# Nanobody mutations at the interface with a Trm112p-like protein

The starting design was a 114-residue nanobody (VHH) that could not be placed with confidence on its target, a Trm112p-like protein from Eutetramitia. All structures and changes in binding described here were computed, not measured.

Target sequence: MRLLVHNMMCCLKCESFPLKIEATEVENEEQDENKEFILNVLQRIDYDALKSAASNLSIEGLPESLPENVGENEAAMKSLHKLLLELQVRNGELVCTNPSCGRRYPIKDRIPNMVLRDDEVSELKK

Starting design: DVQLQESGGGLVQAGGSLRLSCAASGSVDSFDFMGWWRQAPGKEREFVARIFLGGYTNLADSVKGRFTISIDSAENTLALQMNRLKPEDTAVYYCFAFRFGLYWGQGTQVTVSS

Residues are numbered sequentially along each chain, not by an antibody convention. Every mutation was made in the binder, on the best design so far.

## CDR2 and CDR3

Round 1 introduced F52->V + F100->L, at positions whose original contacts were undefined. The variant's predicted binding was judged better than that of the starting design, and both mutations were kept. The binder now had a defined pose, with V52 against target V5 and L100 against target R2 and Q31. Smaller aliphatic side chains may have fitted where rings did not, although the two effects were not separated.

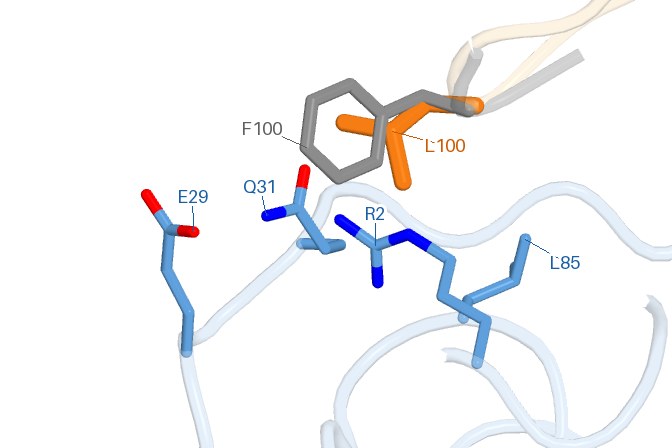
F100->L near target R2, E29, Q31 and L85, with the old side chain in gray, the new one in orange and target residues in blue. Each close-up shows one of several predicted models, with close polar atoms joined by dashes; the text goes by what most predictions agree on, which may be fewer bonds.

Round 2 tested G54->T + R99->Y. G54 had formed a backbone-to-backbone hydrogen bond with target M114, and R99 had lain near the similarly charged target R2. Versus the best design so far, the variant was predicted to bind far worse and was dropped. It had no reliable pose. Any relief of charge repulsion may have been outweighed by crowding at the backbone bond.

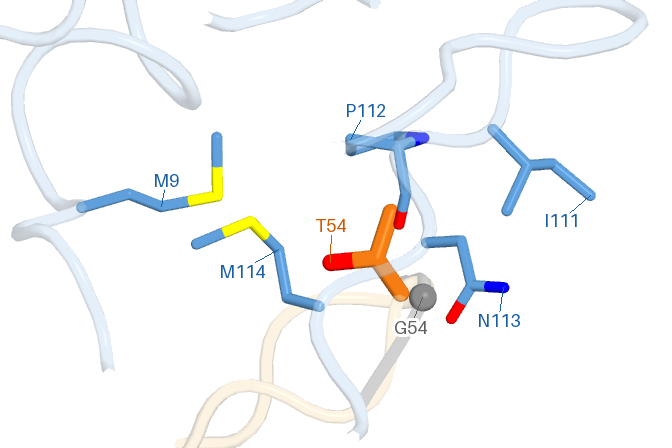
G54->T, overlaid on the earlier pose, near target M9, I111, P112, N113 and M114.

## Contacts with the target helices

Round 3 made F33->L in CDR1, where the ring had rested on target L4 and M8. With this mutation, the binder was expected to hold the target about as before, and F33 was retained. L33 touched only M8, while binder V52 gained contact with target M9 and binder K64 formed a salt bridge with target E15. A ring appeared unnecessary here.

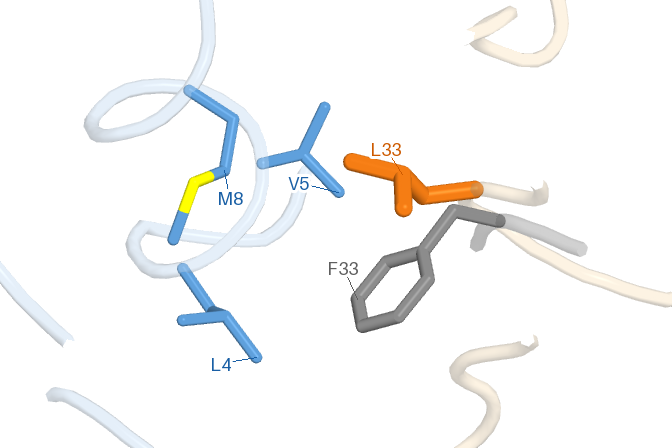
F33->L beside target L4, V5 and M8.

Round 4 made L102->Q in CDR3, replacing a leucine that lay against target F37. Carrying it, the nanobody was predicted to be a stronger binder, and the mutation was kept. Q102 hydrogen-bonded to target N40 and leaned on target R44, suggesting that an amide suited this polar stretch of helix. Binder V52 also gained target M8 and M9, while F33 lost target L4.

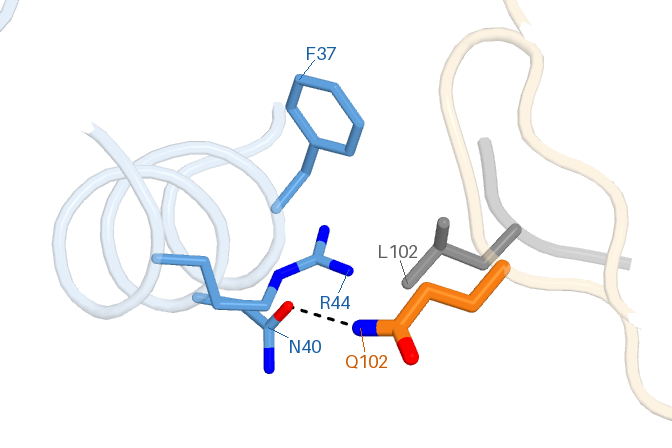
L102->Q beside target F37, N40 and R44.

## The target's N-terminal region and its surroundings

Round 5 combined F33->W + Y56->L. F33 had touched target M8. Y56 had nestled among target M9, C10, L12 and M114 and hydrogen-bonded to the C10 backbone. Computed binding was judged far worse, and the pair was discarded. No credible complex emerged, so either added bulk at 33 or loss of the tyrosine's contacts could have been responsible.

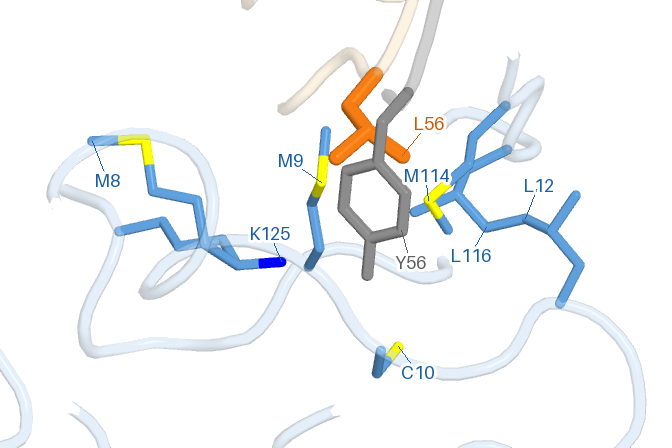
Y56->L with target residues including M9, C10, L12 and M114.

Round 6 tested D32->A in CDR1, where the aspartate had formed a salt bridge with target R2 and touched target V5. Versus the best design so far, the variant bound far worse in the prediction and was not kept. Its placement became uncertain, suggesting that the charge pair helped anchor the binder.

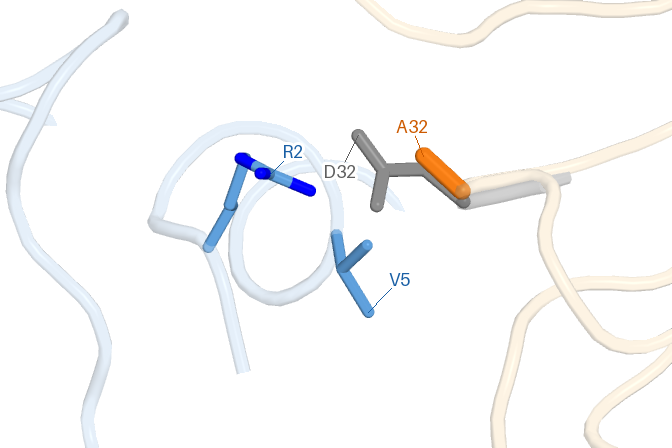
D32->A, overlaid on the earlier pose, beside target R2 and V5.

Round 7 introduced G55->L + G101->F, at glycines that had only grazed target M114 and F37, respectively. With these mutations, the binder was expected to bind far less avidly, and both glycines stayed. The variant could not be positioned reliably. Large side chains may have lacked room or disfavored loop conformations open to glycine.

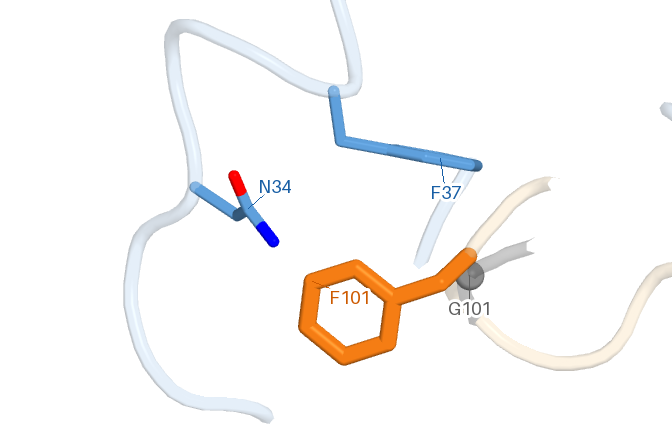
G101->F near target N34 and F37.

## CDR2 at the target loops and CDR3 at the helices

Round 8 paired Y56->E + F96->L. Y56 had occupied its site around target C10, while F96 had made marginal contact with target R44. Carrying both, the nanobody was modelled as a far weaker binder and was set aside. No dependable pose was found. A carboxylate would plausibly be a poor match for the largely nonpolar surroundings of position 56.

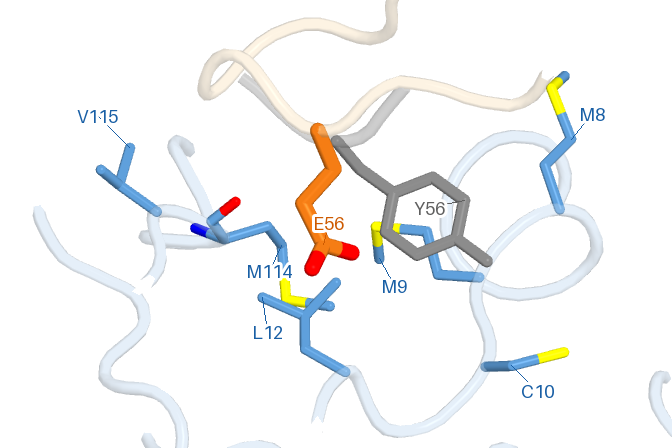
Y56->E, overlaid on the earlier pose, with target residues including M9, C10, L12 and M114.

Round 9 made G54->W + Y56->I, changing the residues that had hydrogen-bonded to the target backbone at M114 and C10. Predicted binding was judged far worse, and neither mutation was retained. The pose was unresolved. Isoleucine could not supply the tyrosine's hydroxyl, and tryptophan may have obstructed the close approach of the backbones.

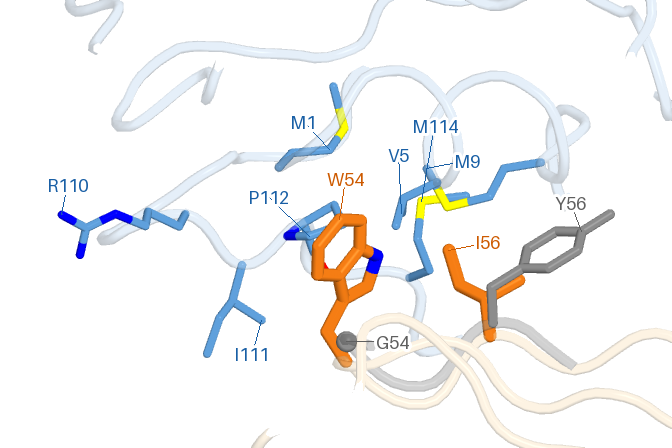
G54->W + Y56->I, overlaid on the earlier pose, with target residues including M9, I111, P112 and M114.

Round 10 tested Y56->I + F98->M. Y56 had sat between the target loops, and F98 against target L4, F37 and V41. Versus the best design so far, the variant was computed to bind far worse and was dropped. It lacked a convincing pose, as had every earlier variant without Y56, which cast suspicion on that substitution.

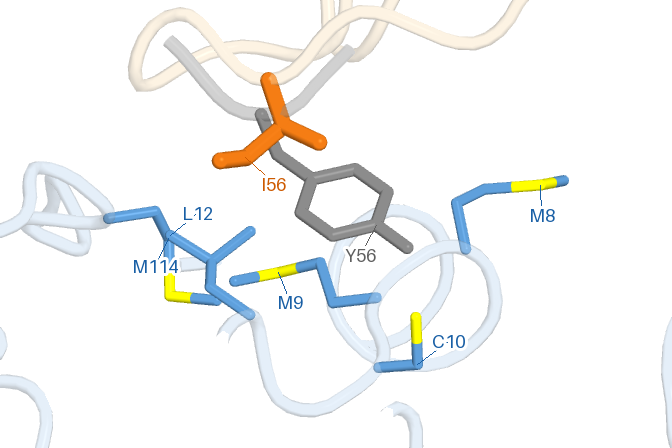
Y56->I among target M8, M9, C10, L12 and M114.

Round 11 combined L53->I + F98->M. L53 had touched target I111, and F98 the hydrophobic patch of target L4, F37 and V41. With this pair, the binder was predicted to bind far more avidly, and both were carried forward. I53 reached target V5 as well as I111, while M98 kept L4 and F37. Binder Q102 gained contact with target F37 and a hydrogen bond to target R44. The altered branching at 53 and flexible chain at 98 may have allowed a closer fit, though neither could be credited alone. The result also pointed to Y56->I as the liability in round 10.

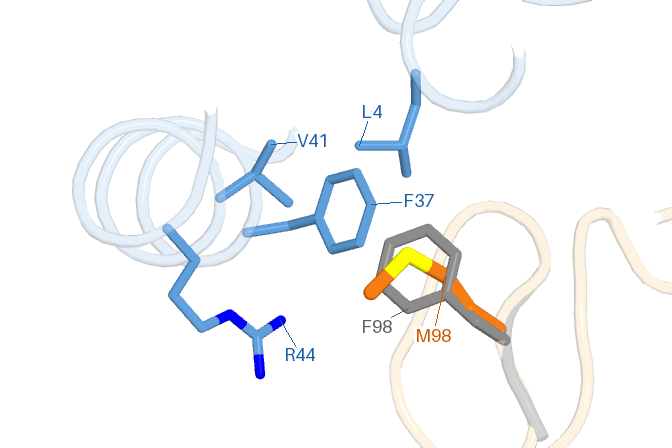
F98->M beside target L4, F37, V41 and R44.

## Around target R2 and C10

Round 12 made Y56->F + L100->V. Y56 had supplied ring contacts and the bond to target C10, and L100 had touched target R2, Q31 and L85. Carrying these mutations, the nanobody was expected to be a far weaker binder and was not kept. F56 preserved the ring contacts but lost the hydrogen bond, and the shorter V100 reached only Q31. Either loss, or both, could explain the decline.

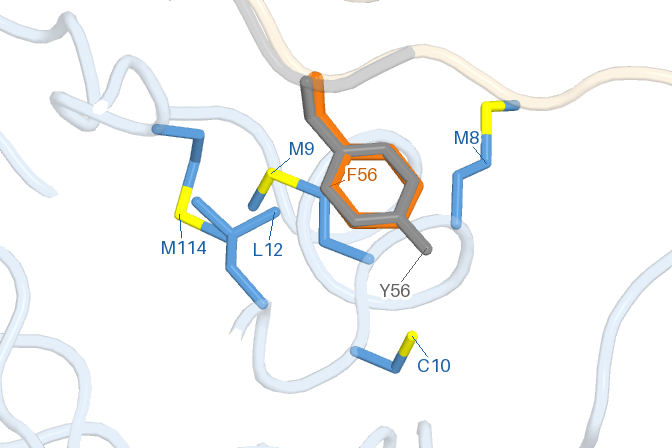
Y56->F among target M8, M9, C10, L12 and M114.

Round 13 tested D32->L, at a residue that had touched target R2 and V5 and paired its charge with R2. Modelled binding was judged far worse, so D32 stayed. Leucine still touched both residues but formed no salt bridge, while binder L100 lost target L85 and binder Q102 lost target F37. Together with round 6, this implied that nonpolar contact could not replace the negative charge.

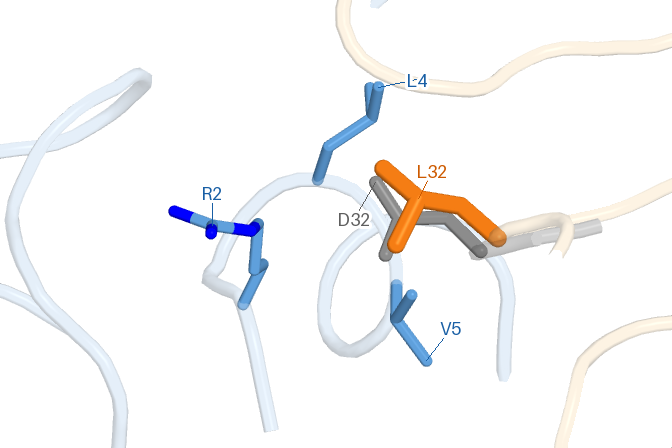
D32->L beside target R2, L4 and V5.

Round 14 made Y56->L alone, replacing the ring that spanned target M9, C10, L12 and M114. Versus the best design so far, the variant was predicted to bind far worse and was discarded. L56 reached only M9 and made no bond to C10. Binder V52 lost target V5 and M9, and G54 lost its backbone bond with target M114. The tyrosine thus appeared to hold much of CDR2 in place.

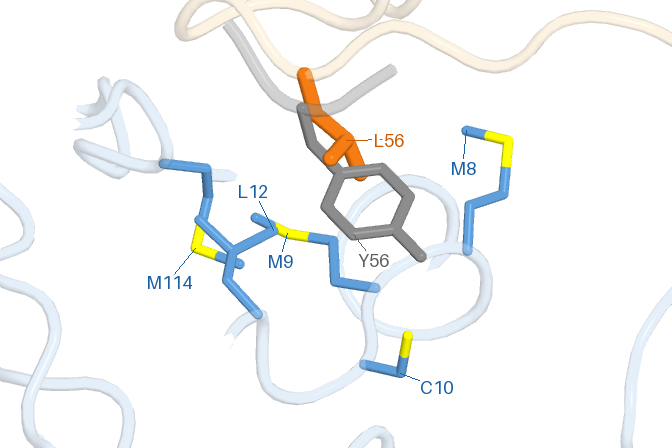
Y56->L among target M8, M9, C10, L12 and M114.

## The helix surfaces at target M8 and R44

Round 15 introduced F33->V, where the ring had contacted target M8. With valine, the binder was expected to bind about as before, and the mutation was not adopted. V33 maintained the M8 contact, and the backbone of binder L100 gained a hydrogen bond to target N34. As in round 3, a smaller hydrophobic residue seemed sufficient.

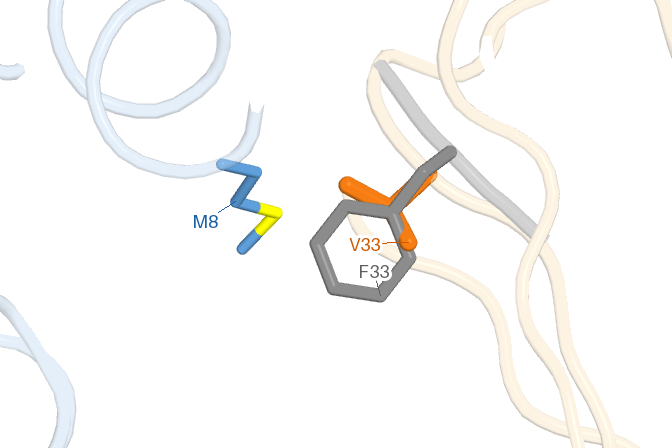
F33->V beside target M8.

Round 16 paired V52->I + Q102->K. V52 had rested on target V5, M8 and M9, while Q102 had touched target F37 and hydrogen-bonded to target N40 and R44. Carrying the pair, the nanobody was computed to be a weaker binder and was set aside. I52 kept the same partners. K102 retained only the N40 bond and placed a positive charge near R44, making it the likelier cause.

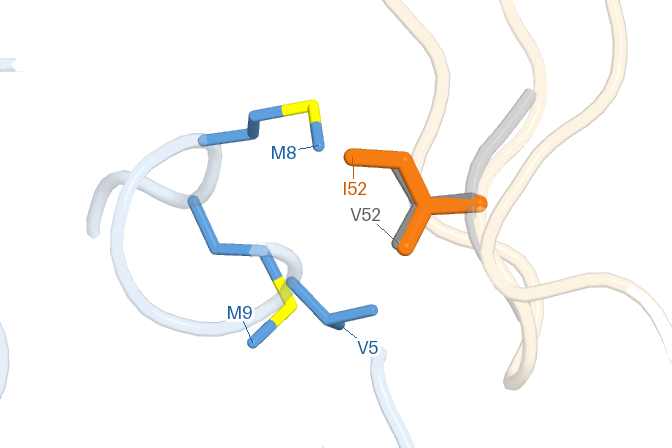
V52->I beside target V5, M8 and M9.

## Around target M114

Round 17 tested G54->Y + M98->F. G54 had bonded to the backbone of target M114, and M98 had lain against target L4 and F37. Predicted binding was judged far worse, and both mutations were dropped. No trustworthy pose remained. Earlier designs had docked with F98, so crowding at 54 seemed the likelier reason, although the reversion may have contributed.

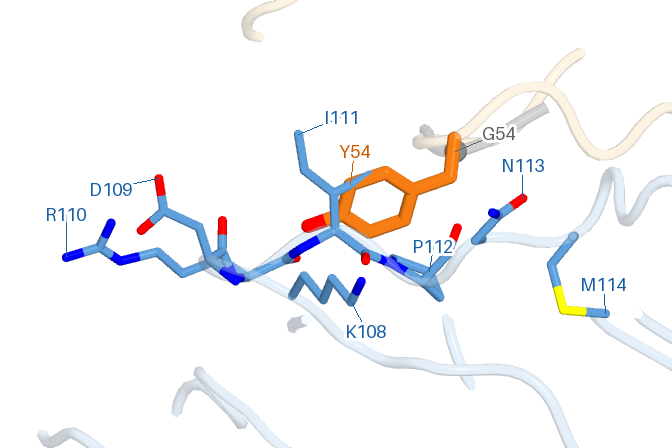
G54->Y, overlaid on the earlier pose, beside target residues K108 through M114.

Round 18 made Y56->R, at the tyrosine bonded to target C10 and flanked by target M9, L12 and M114. Versus the best design so far, the variant was modelled as binding far worse, and Y56 stayed. The complex was too uncertain to assign contacts. A flexible, charged side chain probably could not reproduce the fit of the ring and its hydroxyl.

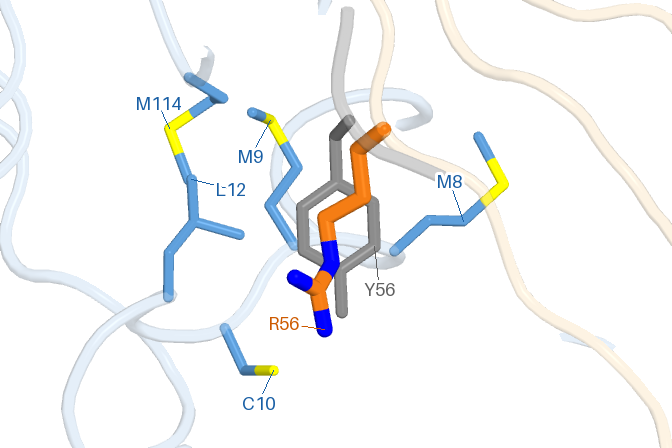
Y56->R among target M8, M9, C10, L12 and M114.

## The interface as a whole

The best design overall came from round 11 and carried F52->V + L53->I + F98->M + F100->L + L102->Q. It was predicted to bind far better than the starting design, with moderate confidence in the modelled interface.

Final design: DVQLQESGGGLVQAGGSLRLSCAASGSVDSFDFMGWWRQAPGKEREFVARIVIGGYTNLADSVKGRFTISIDSAENTLALQMNRLKPEDTAVYYCFAMRLGQYWGQGTQVTVSS

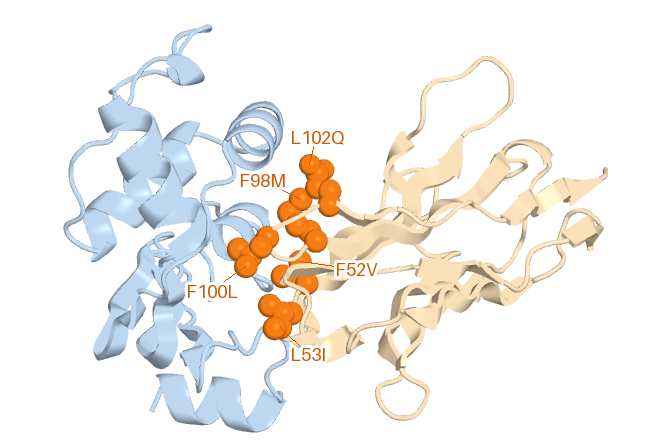
The final complex, with the target in pale blue, the binder in pale orange and side chains that differ from the start as orange spheres.

The predictions favored a binder anchored by an aspartate at 32, paired with target R2, and a tyrosine at 56, lying among target M9, L12 and M114 and bonded to the C10 backbone. Around these anchors they favored nonaromatic hydrophobic residues: V52 on target V5, M8 and M9; I53 on target V5 and I111; M98 on target L4 and F37; and L100 on target R2, Q31 and L85. These four arrived in pairs, so their individual contributions remained unknown. A neutral, hydrogen-bonding glutamine at 102 suited target N40 and R44, while phenylalanine, leucine and valine served about equally at 33, against target M8.

The predictions disfavored every tested replacement of binder D32 or Y56. On the less direct evidence of paired mutations, they also argued against adding a side chain at G54, where the binder met the backbone of target M114, and against bulk at G55 or G101, a shorter residue at 100, or a positive charge at 102.